# An antibody Fv against the thioesterase THEM4

The target was acyl-coenzyme A thioesterase THEM4 from Mycobacteriales. The site considered here brought together its N-terminal strand, a neighbouring helical face and nearby loops. Such a surface offers backbone groups for hydrogen bonding along the strand and nonpolar side chains for packing along the helix.

Target sequence: MVSEVVCPPEEEGGPDVAHGGWTASVMDELVGHTLVLRNELAVTGTLTVKFVKPVPVGWDLVGRAWITAREGRKVFVSATLELKSSGAILASADAVMVKRPADHFTDHYRWLEEQ

Starting antibody Fv, with its heavy and light variable domains: VH: EVQLVESGGGLVQPGGSLRLSCAASGFTLMYYAMNWVRQAPGKGLEWVGEIDTKKYNYTTHYAESVKGRFTISRDDSKNSLYLQMNSLKTEDTAVYYCARLAQKGYMIFLTDYKNAPWGQGTTVTVSS VL: DIVMTQTPLSLSVTPGQPASISCKSSQSLVSSYGPTELNWVLQKPGQSPQRLIYEVSKRASGVPDRFSGSGSGTDFTLKISRVEAEDVGVYYCMQSLGLTTFGQGTKLEIK

Modelled complex:
């Protein structure tokens, strides 16, 4: 799975550098969308993000993600965020995605109503 | 196989109303902004409007020619898109397509564009 | 609205010969935050439209490499290196920088 990414100015954390939270949210979207492409309903169980280099605001970036393994309802997904110009890795992530049945949001709403 | 199938077209008088449906299969609609495009007989393609995802509050935009008369909605639980057409005019006569067009924003999933579908179309005729 | 202007509006080509279609936008399609959303769509006779080129120059799935897109700013071109009988139809450029708009279409026919 491949994505084109640009950090918008409003997501600046330091001078011309993306906020780490924005970078992490991008990595979560990359790993999750890998399953969307396969029509698999899943939620993020764990997400580990490595911030390798500062992510520049306004530069063309490439996001990549791929499935590395499957174990029962768990799908293991890795991702990278790279400079388009050089291929330099700026961030990477490893995730455990958990497949959910189509009605799992109904259970969530029921639980909230009982609180 | 990724598919979009429109339905609900027909003959209607000027001033009338009609509701079109678009059923998606082979992909999960809830993750994609969706569009309606129309083509009058012997004419080119005309964009009608768009509806964004729940993440973006189902924001809609419309062509000026239909604004205030047409309403786009979606039911992600049914994997379906809708076009409510009110106050119809003869110039609304066209084949109506639902389509997954270009994504906008800071993050574009290129793999999605390789399989971005158009529906087969449904015909709306507005005539006295 | 961004107006998309195509030339020519019709084109008659001998099989095996090249074809070129121009698309001009009323304003620059350069985006501050993303790729240039200039696309080409083909509608074959009796069929629904289908995506041909996205982001100026990238071919959609299943599109032969005889199709190529180029351009920047306001000026864009679709080229077919060798026209085949299956290429007949109407070609539209489309932009999504603003509200989506289409060119008028270019009808490609075989001589």

On the target, the strand ran from M1 to V5 and led into a loop bearing V6 and P8. The helical face included W22, V26, E29, L30, H33, V36 and L37, followed by N39 and L41 in a loop. Antibody residues are labelled heavy or light and numbered sequentially along each chain. All structures and outcomes were computed, each effect coming from a comparison of predicted interfaces and none from measurement. Each mutant was made from the best design so far, called the baseline, and judged against it.

## Heavy M107D

The first mutant replaced methionine with aspartate in CDR-H3. The starting design had no reliable placement on the target, so heavy M107 had no assignable partners. With this edit, binding was predicted to be poorer.

The mutant could not be placed reliably either. Trading a flexible nonpolar side chain for a short charged one may have removed useful packing surface, but there were no trustworthy contacts to confirm it. Methionine stayed.

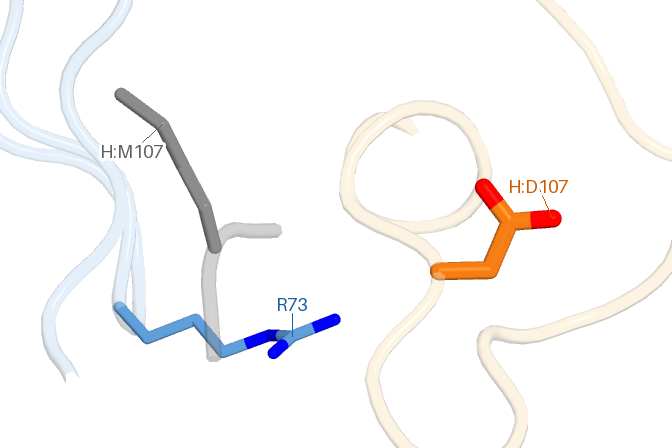
Heavy M107D near target R73, with the old binder laid onto the new pose, the old side chain in gray, the new one in orange and the target residue in blue. Only one of the repeated predictions is pictured each time, with dashes for its possible hydrogen bonds; the text follows the consensus of the predictions, so the two can differ.

## Heavy F27L

In CDR-H1, heavy F27, whose contacts were equally uncertain, became leucine. In that event, affinity for the target was expected to decrease.

The pose remained unresolved and offered no explanation. An aromatic residue here often supports the shape of the loop, which leucine may have done less well. The starting design remained the baseline.

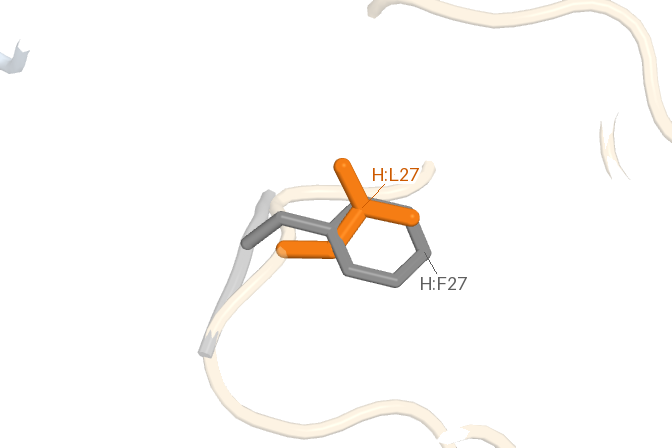
Heavy F27L, with the old binder laid onto the new pose and no target residue close enough to be drawn.

## Heavy I108R

This edit put a long, positively charged arginine in place of a CDR-H3 isoleucine whose partners could not be identified. Following it, the modelled complex was more stable.

A defined pose now appeared, in which the backbone of heavy R108 hydrogen-bonded to target S3 and to the backbone of target E4. This suggested strand-like pairing between CDR-H3 and the target's N-terminus. Since both bonds used the antibody's main chain, they did not explain why arginine suited the position better than isoleucine. The mutant became the baseline.

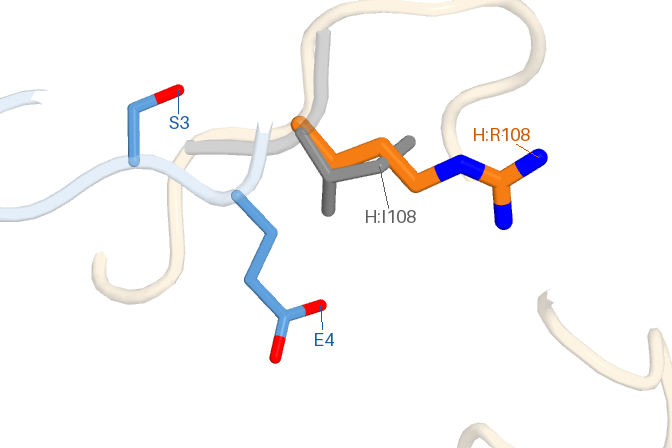
Heavy I108R beside target S3 and E4.

## Heavy T111E

Heavy T111, further along CDR-H3, rested against target L37 and was changed to glutamate. With glutamate in place, predicted binding was far better.

Heavy E111 still lay against target L37, while a contact between heavy M30 and target F105 disappeared. No new salt bridge or hydrogen bond accounted for so large a gain. Glutamate may have laid its methylene groups on the leucine while keeping its charge in water, or it may have favored a better loop conformation. The edit was carried forward.

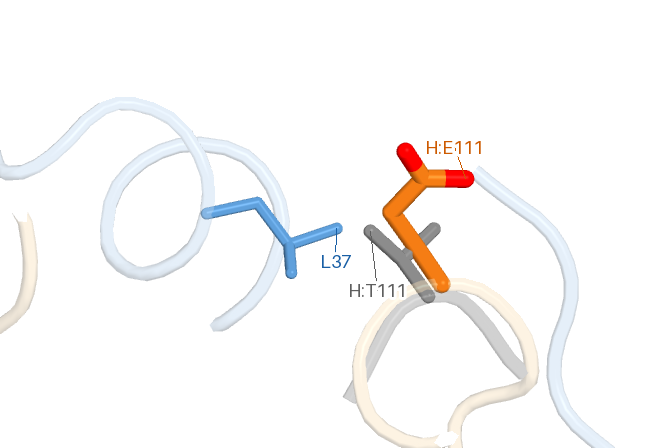
Heavy T111E beside target L37.

## Heavy T28L

Heavy T28 in CDR-H1 formed a hydrogen bond with target N39. When it became leucine, computed affinity stayed about the same.

Leucine, having no hydroxyl, gave up that bond and leaned on target L41 instead. This target loop offered polar and nonpolar partners side by side, so one interaction plausibly paid for the other. The baseline kept threonine.

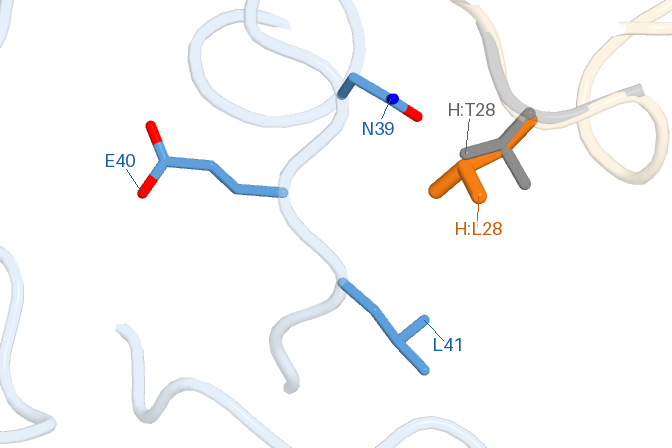
Heavy T28L with target N39, E40 and L41.

## Heavy Y31F

The next edit removed the hydroxyl from heavy Y31, a CDR-H1 residue lying against target V36. Afterwards, the predicted complex was about equally stable.

Phenylalanine met the same valine. A valine side chain offers no hydrogen-bonding partner, so the ring probably supplied what mattered in this contact. Tyrosine was retained.

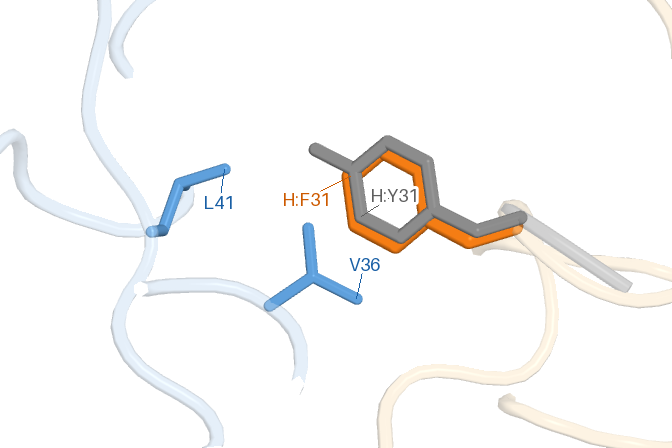
Heavy Y31F with target V36 and L41.

## Heavy M107I

In the baseline, heavy M107 reached from CDR-H3 to target V5 on the strand and to target V26, E29 and L30 on the helix. With isoleucine substituted, binding was expected to be comparable.

Isoleucine kept those partners except target L30, which heavy F109 now touched. The backbone bond from heavy R108 to target S3 was lost. The largely nonpolar patch seemed able to accept another hydrophobic shape, a reading consistent with the poorer result for aspartate in the starting design. The edit was not adopted.

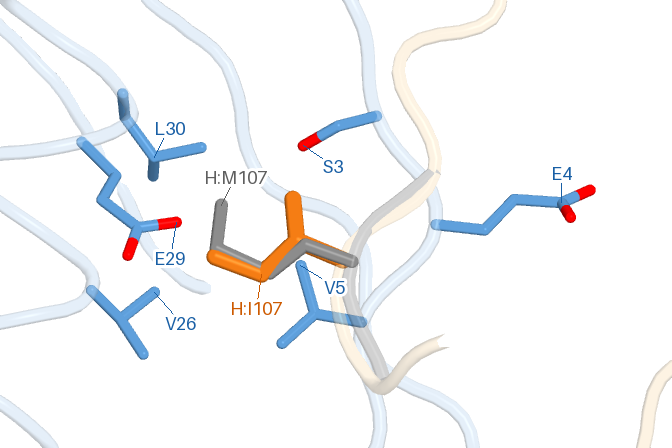
Heavy M107I among target S3, E4, V5, V26, E29 and L30.

## Heavy R108Y

Heavy R108, which held target S3 and E4 through its backbone, was exchanged for tyrosine. In this case, predicted affinity stayed roughly where it was.

Both backbone bonds survived, the new ring lay against target E4, and light Y33 gained a contact with target P9. A positive charge was apparently unnecessary. Arginine and tyrosine both lack the branching close to the backbone that isoleucine has, which might explain their shared fit. Arginine remained in the baseline.

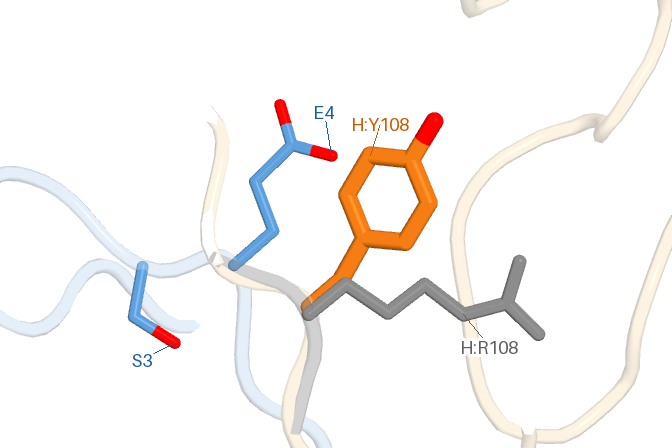
Heavy R108Y beside target S3 and E4.

## Light P35W

Light P35 in CDR-L1 only grazed target E4, and this mutant replaced it with tryptophan. Following the edit, the complex was predicted to be more stable.

The indole spread across target E4, V5 and V6, and heavy R108 now also packed against target E4. A broad ring probably covered a stretch of the target that compact proline could not reach, reinforcing the segment already held by CDR-H3. Light W35 joined heavy R108 and E111 in the baseline.

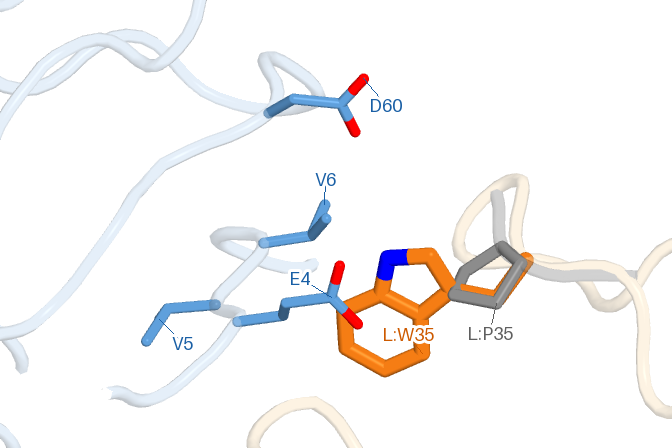
Light P35W with target E4, V5, V6 and D60.

## Light W35Y

The tryptophan covering target E4, V5 and V6 was next changed to tyrosine. With the smaller ring, modelled binding was comparable.

Tyrosine lay against target E4 and V6 and hydrogen-bonded to the backbone of target E4 and V5, while light Y33 reached target P8. These additions may have offset the reduced ring area. The baseline kept tryptophan.

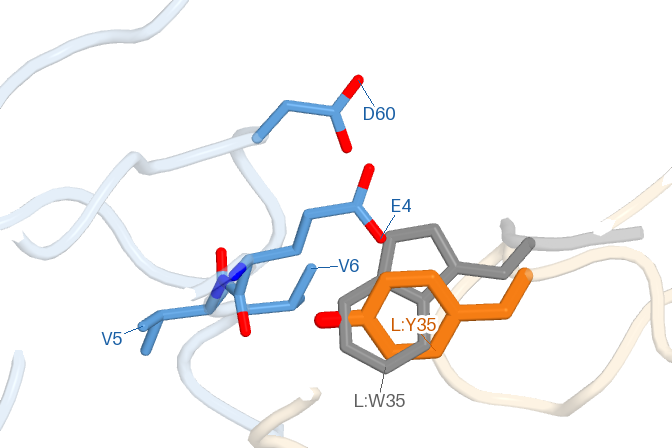
Light W35Y with target E4, V5, V6 and D60.

## Light Y33W

Light Y33, also in CDR-L1, sat against target V6. When it was enlarged to tryptophan, predicted affinity decreased.

Tryptophan touched target P8 as well as V6, so the contacts alone did not explain the loss. The larger ring may have fitted awkwardly beside this target loop, or the tyrosine hydroxyl may have suited a partly exposed position. Reaching more of the target was no guarantee of improvement, and the edit was dropped.

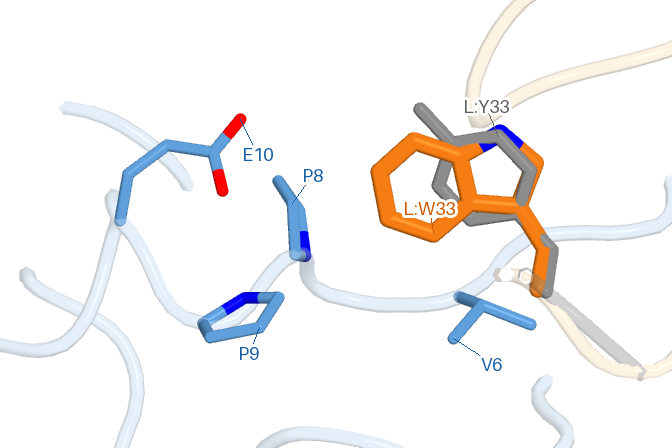
Light Y33W with target V6, P8, P9 and E10.

## Heavy F109Q

Heavy F109 in CDR-H3 bridged target M1 and S3 on the strand and target H33 on the helix. Following its replacement by glutamine, the computed complex was far less stable.

Glutamine still touched target M1 and H33 and formed a hydrogen bond with target S3. Heavy M107 gained a contact with that serine, but heavy R108 lost both its backbone bond to it and its packing against target E4. A flexible amide was probably a poor substitute for a flat, rigid ring between strand and helix, even with a new hydrogen bond. Phenylalanine stayed.

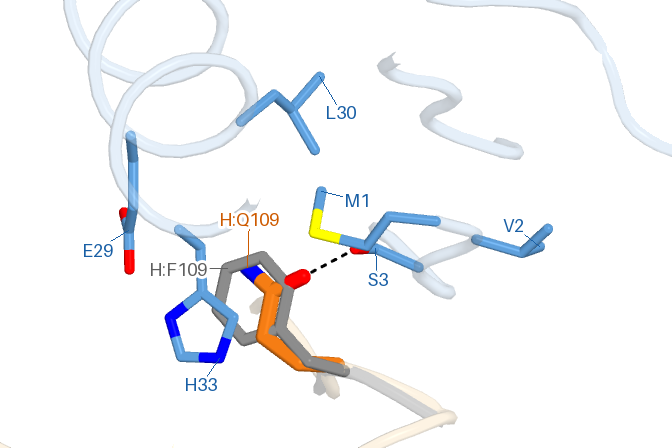
Heavy F109Q among target M1, V2, S3, E29, L30 and H33.

## Heavy K114E

This edit reversed the charge of heavy K114, a CDR-H3 residue with no persistent target partner. With the reversal, binding was predicted to be comparable.

Glutamate found no lasting partner either. The position probably lay too far from the target for its charge to matter much, and the baseline was unchanged.

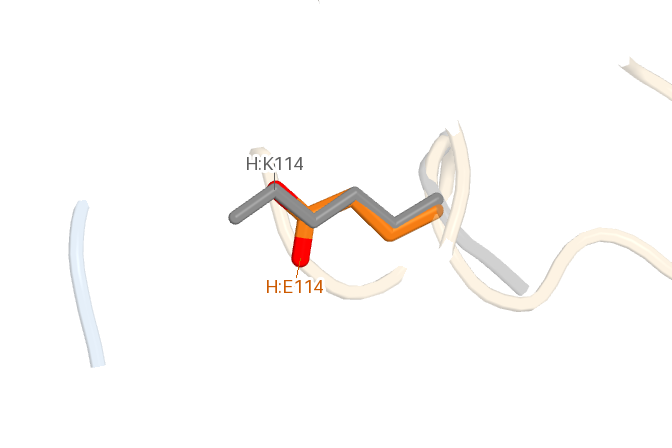
Heavy K114E, with no target residue near enough to be drawn.

## Light W35F

Light W35, lying across target E4, V5 and V6, was replaced by phenylalanine. In that event, affinity was expected to hold about steady.

Phenylalanine covered target E4 and V6 but not V5, and light Y33 again reached target P8. Because this ring lacked tyrosine's hydroxyl yet fared similarly, aromatic packing seemed to be the useful feature shared by all three residues. Tryptophan was kept.

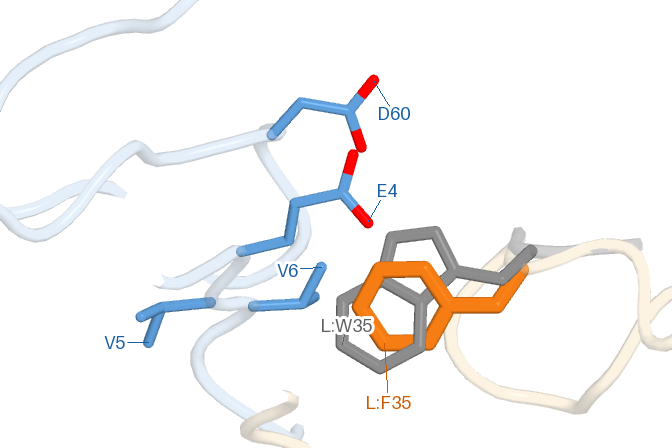
Light W35F with target E4, V5, V6 and D60.

## Heavy T28L in the presence of light W35

Leucine was tried again at heavy T28, which in this baseline bonded to target N39 through both backbone and side chain. Following the edit, the modelled complex was about as stable as before.

Leucine replaced those bonds with packing against target N39 and L41, and heavy Y32 gained a hydrogen bond to target H33. Losses and gains again appeared to balance, and threonine remained.

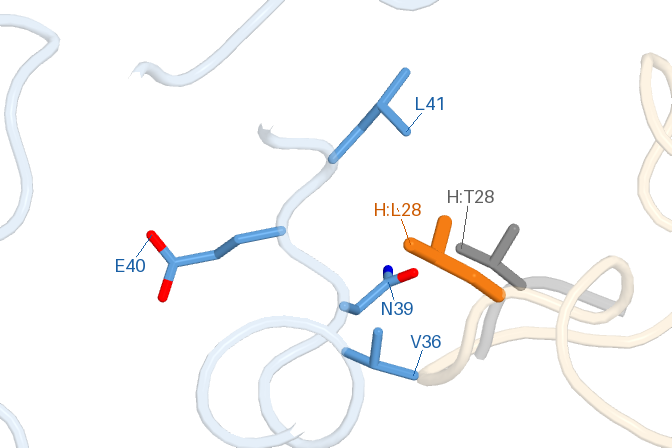
Heavy T28L with target V36, N39, E40 and L41.

## Heavy Y31F in the presence of light W35

Heavy Y31, still resting on target V36, was once more changed to phenylalanine. Without the hydroxyl, predicted binding was comparable.

The contact with target V36 persisted, supporting the inference that the hydroxyl added little in either baseline. The edit was not carried forward.

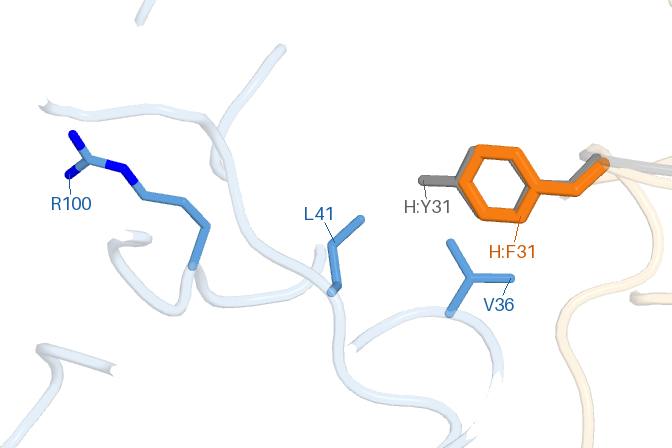
Heavy Y31F with target V36, L41 and R100.

## Heavy F109H

Heavy F109, set against target M1, S3 and H33, became histidine. With this exchange, computed affinity stayed about level.

Histidine hydrogen-bonded to target S3 and E29 and packed against target E29 and H33, leaving target M1. Being polar but still aromatic, it suggested that ring shape mattered more here than hydrophobicity. Heavy R108 lost its backbone bond to target S3 in this mutant too, so that loss alone was unlikely to explain the large penalty for glutamine. The baseline kept phenylalanine.

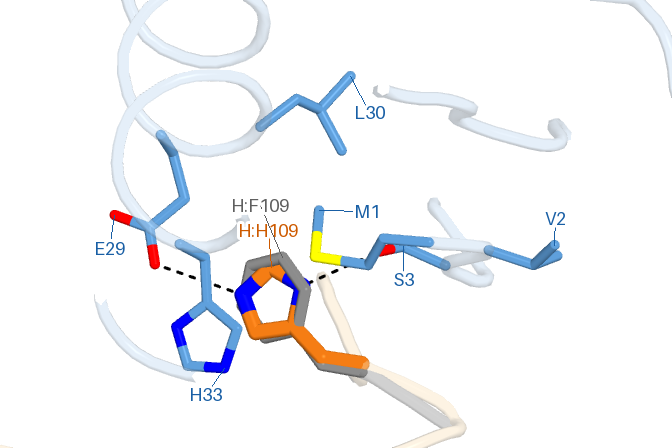
Heavy F109H among target M1, V2, S3, E29, L30 and H33.

## Heavy I108R + heavy T111E + light P35W

The best design of the series carried these three edits. It had a confidently modelled interface and was predicted to bind far better than the start.

Its sequences were: VH: EVQLVESGGGLVQPGGSLRLSCAASGFTLMYYAMNWVRQAPGKGLEWVGEIDTKKYNYTTHYAESVKGRFTISRDDSKNSLYLQMNSLKTEDTAVYYCARLAQKGYMRFLEDYKNAPWGQGTTVTVSS VL: DIVMTQTPLSLSVTPGQPASISCKSSQSLVSSYGWTELNWVLQKPGQSPQRLIYEVSKRASGVPDRFSGSGSGTDFTLKISRVEAEDVGVYYCMQSLGLTTFGQGTKLEIK

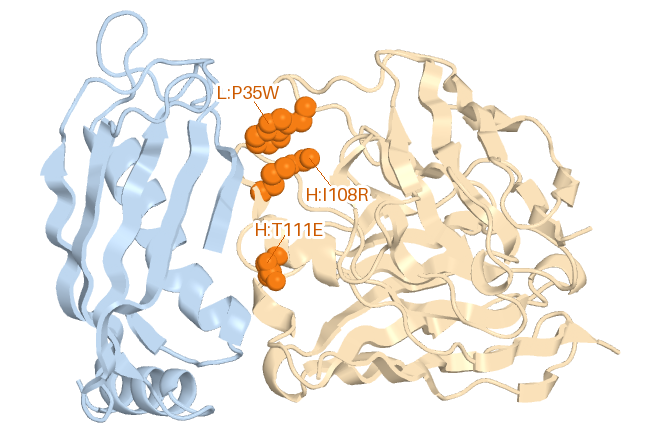
The whole final complex, with the target in pale blue, the binder in pale orange and the side chains that differ from the start as orange spheres.

## What the predictions favored at this site

The predictions favored a CDR-H3 that paired with the target's N-terminal segment, the backbones of heavy Y106, R108 and L110 bonding to those of target V6, E4 and V2, respectively. The intervening side chains tied that strand to the helix. Heavy position 107 suited a hydrophobic residue, methionine or isoleucine, and heavy 109 an aromatic ring, phenylalanine or histidine. At heavy 108, arginine outranked isoleucine and tyrosine served about as well. At heavy 111, glutamate was strongly preferred to threonine, for reasons the contacts left open. Heavy Y106 also lay against target P8 and W22, and heavy D112 hydrogen-bonded to target H33, though neither was varied.

On the light chain, the models favored an aromatic residue at position 35 over target E4 and V6, and tyrosine at position 33 beside target V6. Light K58 formed a salt bridge with target E4. Like charges lay close together at light E55 and target E4, and at light K58 and target K84, but their cost was untested. CDR-H1 was tolerant where it met target V36 and N39, accepting threonine or leucine at heavy 28 and tyrosine or phenylalanine at heavy 31.

The predictions argued most strongly against glutamine in place of the ring at heavy 109. They also disfavored tryptophan at light 33 and, in designs whose poses were uncertain, aspartate at heavy 107 and leucine at heavy 27.